The target was a bacterial protein containing a ribbon-helix-helix domain, a fold commonly used to bind DNA, and the binder was a nanobody. All structures and binding effects described here came from computation rather than measurement.

Target sequence: MTVERVQTGLRIEKRILKVLKAVAEYHDLSLGDLLEGIVLHAFEGKCAFGPQSLQRIQTLKRVYDLDLDATASHQLVEP

Starting nanobody, numbered sequentially along the chain: EVQLVESGGGLVQPGGSLRLSCAASGRTVSGYDMGWFRQAPGQEREFVALILIKIGITDYSDSAKGRFTISRDNAKNTVYLQMNSLKPEDTGVYFCAAAENGFFGSWYWGQGTQVTVSS

Structure prediction before any mutation:
């Protein structure tokens, strides 16, 4: 399927970004491709990850010290 | 397709040790993320240990950390769970699990082996 992509900049919590990059690399995806997949599933109210991928994500969160969970959404502030 | 057969379960006193084995056939374990899960009666299956093959990382649940060790022997096509300092709350059926590097895949499960920690 042929599409047009654009580039934009984001400020993201650093450990979240490290885990996202690691997940993308584990599945041989670009970061953009992974984000598109997550977002499209989320727009349909679906989880983008199967059960084994969720377990891999839990391991990667521990590797990069990501101790935030979904309850932290919209609660993050910069110093 | 990978098939998994667990063994090494049994009755053990608190503080004791057991070594579980998971013999794989049909495929080599070196191509799979390998893990152990457990299930007590009336409870959901819970994570115990995992090897992430592509980056060589092992991980453990909080209850297993420091007491259990997951390892593999590629020559024997076998994965192990060494369980030390066992507690009554470790009682349950232990399942070996395997997953390919698929994005939406599921676990392949063994039949389980019973571990009972009791006086």
């Amino acid at each position: 399927m042929t599409v047009e992509r654009v580039q934009t900049g984001l400020r993201i919590e650093k450990r979240i970004l490290k885990v996202l990059k690691a997940v993308a690399e584990y599945h041989d995806l670009s970061l953009g491709d992974l984000l598109e997949g997550i977002v499209l599933h989320a727009f349909e109210g679906k989880c983008a990850f199967g059960p084994q991928s969720l377990q891999r994500i839990q391991t990667l969160k521990r590797v990069y010290d990501l101790d935030l969970d979904a309850t932290a959404s919209h609660q993050l502030v910069e110093p | 397709e990978v098939q998994l057969v667990e063994s090494g379960g049994g009755l053990v006193q608190p503080g004791g040790s057991l070594r579980l084995s998971c013999a794989a056939s049909g495929r080599t374990v070196s191509g799979y993320d390998m893990g152990w899960f457990r299930q007590a009666p009336g409870q959901e299956r819970e994570f115990v240990a995992l090897i992430l093959i592509k980056i060589g990382i092992t991980d453990y649940s909080d209850s297993a950390k420091g007491r259990f060790t997951i390892s593999r022997d590629n020559a024997k096509n076998t994965v192990y769970l060494q369980m030390n300092s066992l507690k009554p709350e470790d009682t349950g059926v232990y399942f070996c699990a395997a997953a390919e590097n698929g994005f939406f895949g599921s676990w392949y499960w063994g039949q389980g082996t019973q571990v009972t920690v009791s006086s």

The site was mostly helical. The nanobody's CDR2 lay against target Y26 and T59, with charged partners at target D28 and R62, while D33 in CDR1 paired with target R56. CDR3 ran past target Q52 and placed two phenylalanines on a largely hydrophobic patch that included target L29, L34, A48 and F49. Each candidate was made from the working design, the best so far, and compared with it.

## Candidate 1: F104P+G105A

F104P+G105A, in CDR3, was predicted to be severely damaging. F104 had rested against target H41, A48 and F49, and the G105 backbone had hydrogen-bonded to target Q52. The mutant could not be placed reliably. Losing the ring or restricting the backbone could each have been responsible.

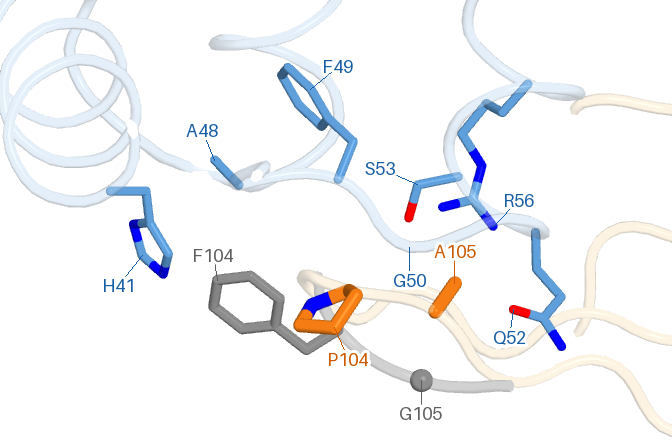
F104P+G105A near target H41, F49 and Q52, with old side chains gray, new ones orange and target residues blue. Dashes in these pictures mark polar contacts in a single prediction; only those that persist from model to model count as bonds in the text.

## Candidate 2: K54H+G105R

For K54H+G105R, the predicted effect was strongly negative, and no dependable binding mode emerged. K54 in CDR2 had formed a salt bridge with target D28 and hydrogen bonds with target Y26. Histidine is shorter and usually neutral, but the bulky arginine replacing G105 was an equally plausible cause.

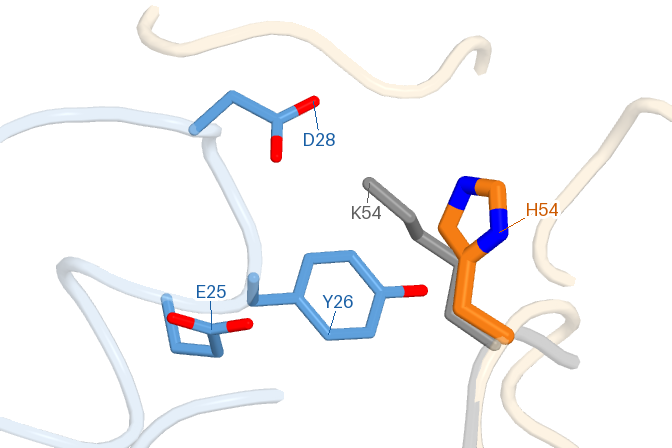
K54H beside target E25, Y26 and D28.

## Candidate 3: G105D

G105D was predicted to weaken binding greatly, leaving the complex uncertain. This single mutation showed that position 105 was sensitive in its own right. Since the glycine had reached target Q52 through its backbone, the loop probably needed either the space or the backbone freedom that glycine provides.

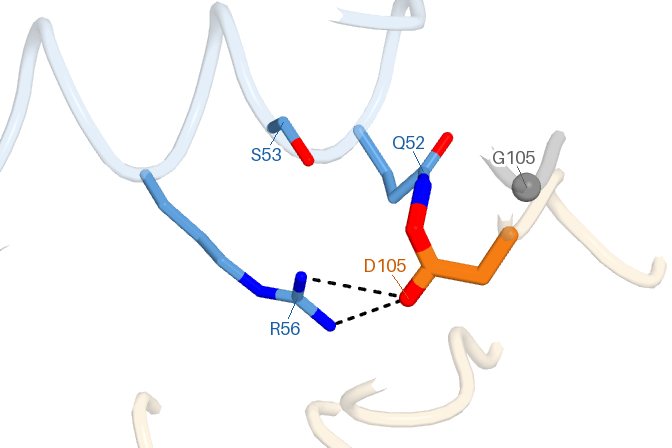
G105D near target Q52, S53 and R56.

## Candidate 4: G102R+F104G

G102R+F104G was predicted to be highly damaging, with no trustworthy placement on the target. The G102 backbone had bonded to target Q52 and R56, so arginine may have brought crowding and repulsion. Meanwhile, F104G removed the ring that had covered target H41, A48 and F49.

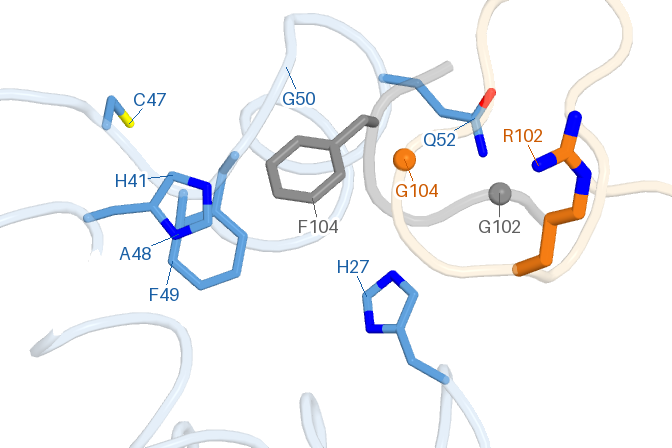
G102R+F104G near target H27, H41, F49 and Q52.

## Candidate 5: I53V+D59E

The predicted effect of I53V+D59E was sharply negative, and the binding mode became unclear. The I53 backbone had bonded to target Y26, while binder D59 had bonded to target T59 and formed a salt bridge with target R62. Glutamate preserves charge, but its extra length may have spoiled that geometry.

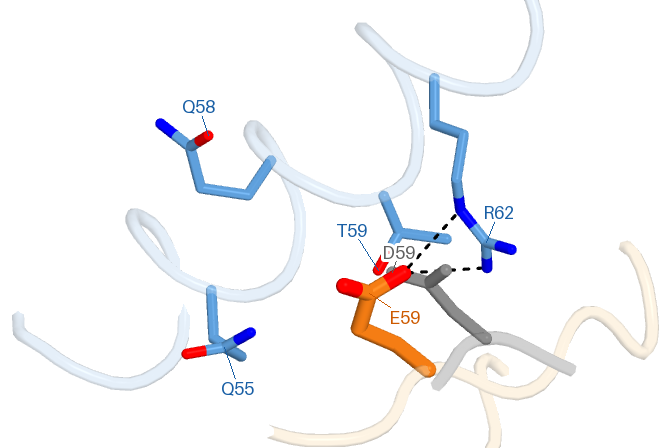
D59E beside target Q55, T59 and R62.

## Candidate 6: L52G+D59E

L52G+D59E was predicted to weaken binding severely, and no convincing complex was obtained. Binder L52 had nestled among target Y26, R56 and T59, where glycine would leave a gap. With D59E also present, the loss could not be assigned to either mutation.

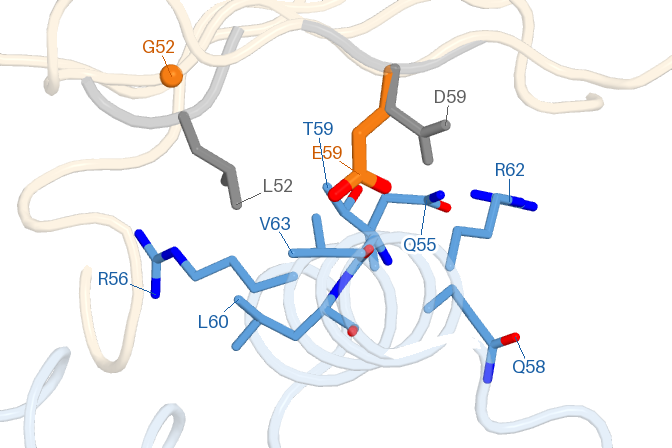
L52G+D59E laid onto the earlier design's pose, near target R56, T59 and R62.

## Candidate 7: A99V+F103M

A99V+F103M had a strongly negative predicted effect and no reliable docking position. A99 had touched target Q52, and F103 had sat among target H27, L29, L34 and F49. Branched valine may have crowded its neighbors, or flexible methionine may have fitted the hydrophobic patch poorly.

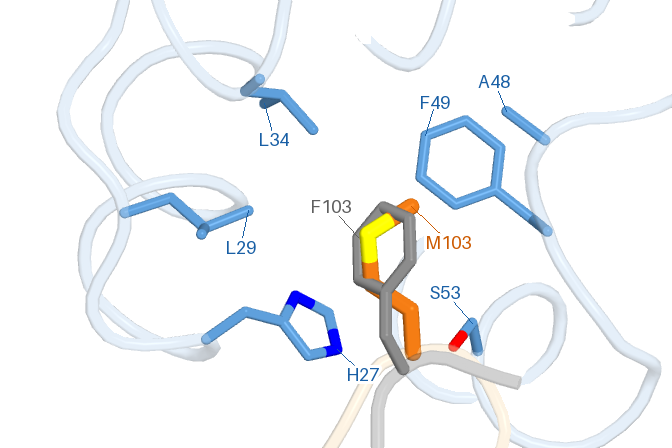
F103M among target H27, L29, L34 and F49.

## Candidate 8: F104Y

F104Y was predicted to be tolerated, with essentially no change in binding. Tyrosine kept the contacts with target H41 and A48 but lost the one with target F49. The ring apparently sufficed, and the hydroxyl found no steady partner. The working design retained F104.

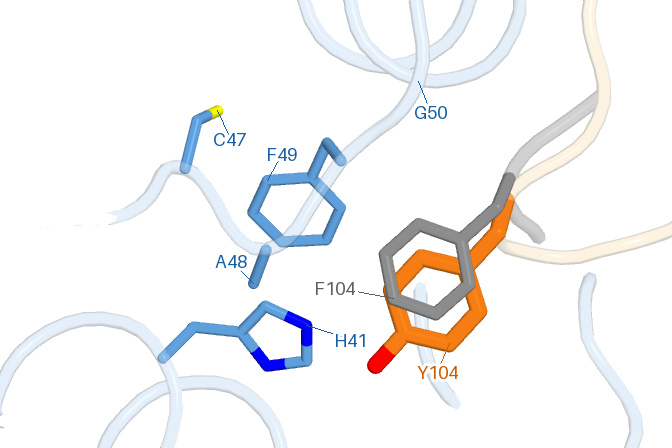
F104Y beside target H41, A48 and F49.

## Candidate 9: G31D

G31D, in CDR1, was predicted to be advantageous and entered the working design. Neither residue touched the target steadily. Elsewhere, binder D33 gained contact with target Y26, and the E100 backbone bonded to target Q52. The benefit may have been indirect, perhaps through a shift in loop shape.

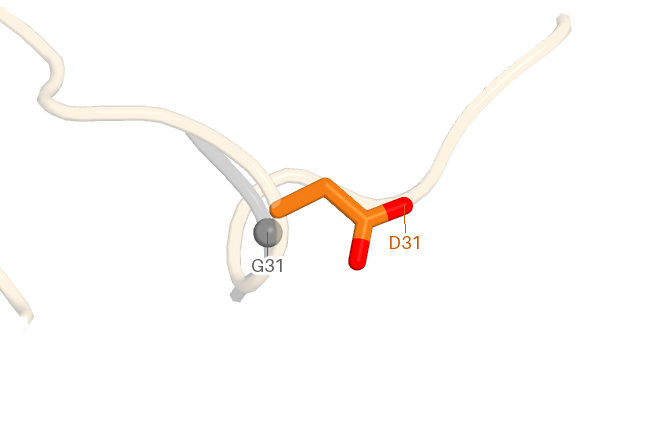
G31D, with no target residue close enough to be drawn.

## Candidate 10: I55F+F103L

I55F+F103L was predicted to strengthen binding, and both mutations were carried forward. I55 had touched only target Y26, whereas phenylalanine also reached target A22, E25 and L60. L103 preserved the hydrophobic contacts of F103 and its backbone bonds to target G50 and S53. Binder I57 also gained contact with target V63. The broader CDR2 footprint was a plausible explanation, although neither mutation was tested alone.

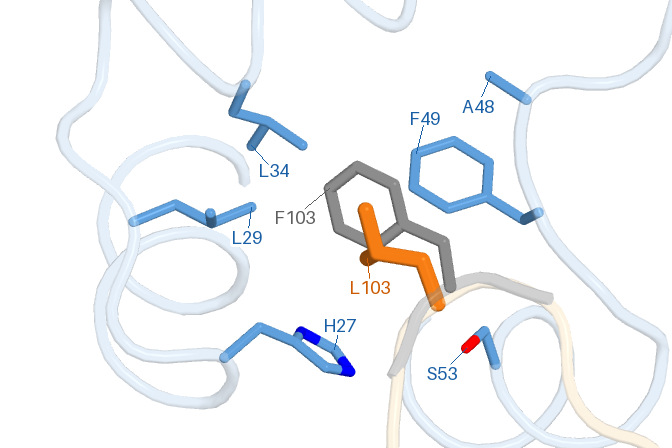
F103L among target H27, L29, L34 and F49.

## Candidate 11: L52W+E100N

L52W+E100N was predicted to be very damaging. Tryptophan touched the same target residues as leucine, and N100 added a hydrogen bond to target Q52. However, binder D33 lost its packing against target Y26, I53 lost its backbone bond there, and L50 left target Q55. The larger ring may have displaced these neighbors.

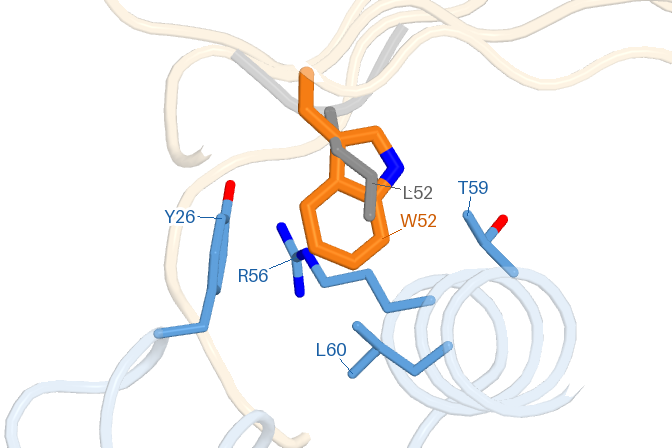
L52W among target Y26, R56, T59 and L60.

## Candidate 12: D33S+N101D

For D33S+N101D, the predicted effect was heavily negative. Serine kept the hydrogen bond to target Y26 but gave up the packing there and the salt bridge with target R56. N101 had only grazed the target, and D101 made no steady contact. The new negative charge apparently could not substitute for the well-placed one.

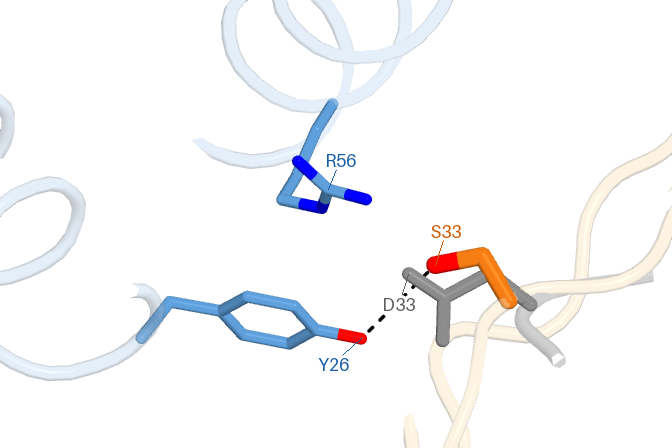
D33S beside target Y26 and R56.

## Candidate 13: I57T+D59E

I57T+D59E was predicted to weaken binding drastically, leaving no dependable complex. Threonine put a polar group where I57 had met hydrophobic target V63. D59E had now failed with three different partners, which cast suspicion on its longer reach toward target T59 and R62 without isolating it.

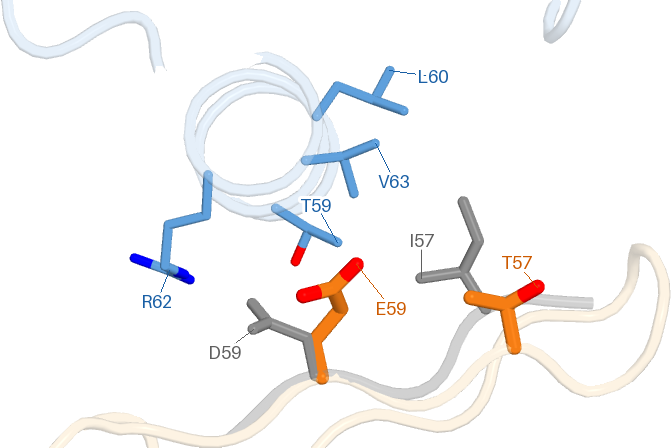
I57T+D59E laid onto the earlier design's pose, near target T59, R62 and V63.

## Candidate 14: L103W

L103W was predicted to be severely damaging. Tryptophan retained leucine's contacts and added target G37 and A48, but binder L50 lost touch with target Q55, and W107 with target P51. The patch had accepted phenylalanine and leucine, so tryptophan was probably too large and shifted the nanobody.

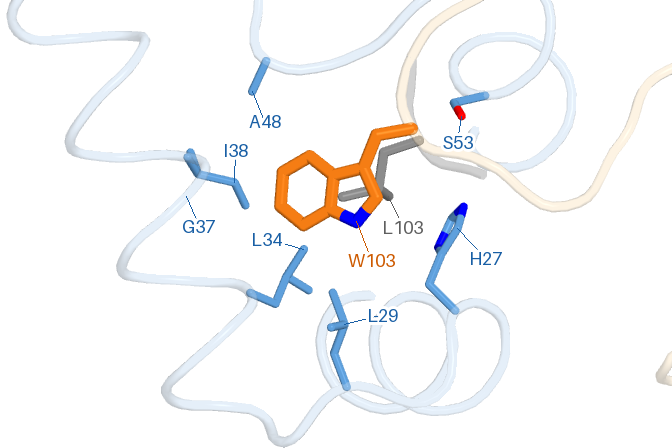
L103W among target L29, L34, G37 and A48.

## Candidate 15: F55L+G102P

F55L+G102P had a large negative predicted effect, and its position on the target was unresolved. Leucine removed the ring that had spanned target A22, E25, Y26 and L60. Proline, which is rigid and lacks a backbone NH, replaced a glycine whose backbone had bonded to target Q52, S53 and R56.

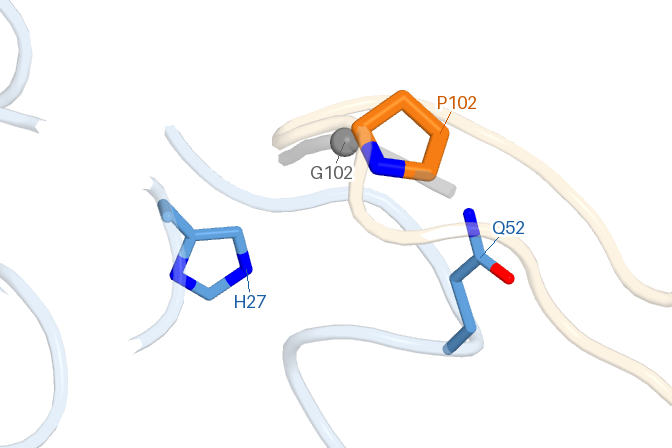
G102P near target H27 and Q52.

## Candidate 16: E100D+G102P

E100D+G102P was predicted to weaken binding, though less drastically than the previous pair. D100 still bonded to target Q52 and R56, but P102 lost glycine's hydrogen bonds and only brushed the surface. Binder L103 also slipped away from target L34. Proline seemed the likelier cause, although it was never tested alone.

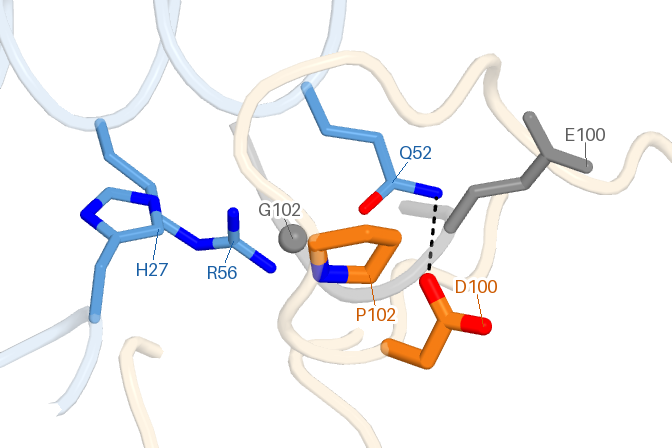
E100D+G102P near target H27, Q52 and R56.

## Candidate 17: K54M

The predicted effect of K54M was strongly negative. Methionine still lay against target Y26, but the salt bridge with target D28 and the hydrogen bonds to target E25 and Y26 disappeared. Neighboring F55 also lost contact with both E25 and Y26. Lysine's charged tip therefore seemed to anchor this part of CDR2.

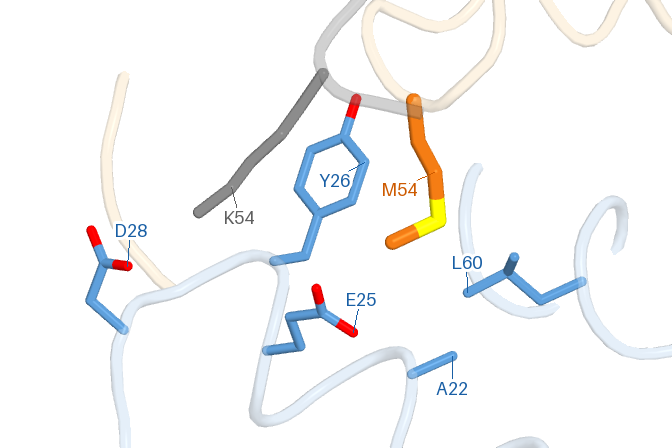
K54M near target E25, Y26 and D28.

## Candidate 18: N101L+S106V

N101L+S106V was predicted to be advantageous, and both mutations joined the working design. Previously marginal, position 101 now made a backbone hydrogen bond to target R56, while V106 only skimmed target Q52. Binder W107 gained a bond to the backbone of target P51, although bonds from K54 to target E25 and from G102 to target S53 were lost. These trades did not clearly explain the gain.

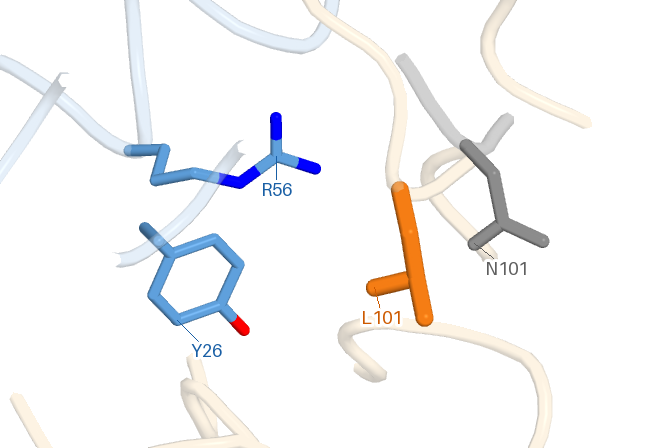
N101L near target Y26 and R56.

## Candidate 19: G105Q+V106Y

G105Q+V106Y was predicted to be highly damaging. Glutamine kept the backbone bond to target Q52 and added packing there, while Y106 remained peripheral. Yet the E100 and L101 backbones lost bonds to target Q52 and R56, respectively, and L103 left target L29. As in earlier replacements of G105, a side chain there may have distorted CDR3.

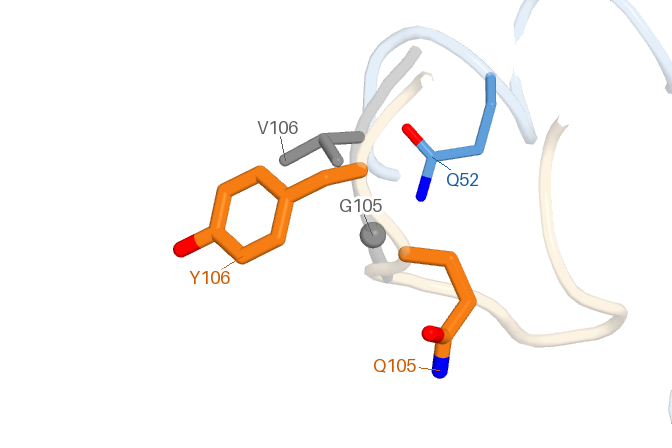
G105Q+V106Y beside target Q52.

## What the target wanted

The best design was candidate 18, carrying G31D, I55F, N101L, F103L and S106V. It was predicted to bind far more strongly than the starting nanobody, with a confidently modelled interface.

Final sequence: EVQLVESGGGLVQPGGSLRLSCAASGRTVSDYDMGWFRQAPGQEREFVALILIKFGITDYSDSAKGRFTISRDNAKNTVYLQMNSLKPEDTGVYFCAAAELGLFGVWYWGQGTQVTVSS

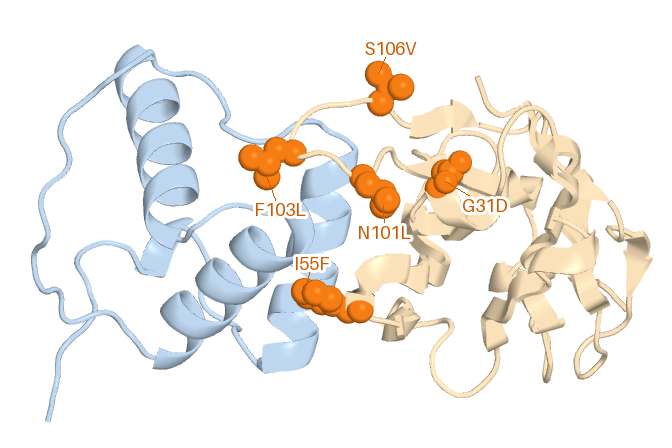
The final complex, with the target pale blue, the binder pale orange and side chains that differ from the start as orange spheres.

The predictions favored hydrophobic side chains of suitable size. These were leucine at binder position 103 against target L29, L34 and F49, an aromatic ring at 104 beside target H41 and A48, and L52, F55 and I57 along the surface from target Y26 to V63. They also favored three charge pairs: binder D33 with target R56, K54 with target D28, and D59 with target R62. Of these, only K54 was tested alone.

Around target Q52 and R56, CDR3 bonded largely through its backbone, and the predictions favored keeping glycine at binder positions 102 and 105. Gains also came with mutations at 31, 101 and 106, where side chains made little or no direct contact. The clearest things to avoid were tryptophan at 103, loss of the charge at 54 and replacement of G105, with tryptophan at 52 and glutamate at 59 also suspect. Extra contacts at a mutated residue did not improve predicted binding when its neighbors lost theirs.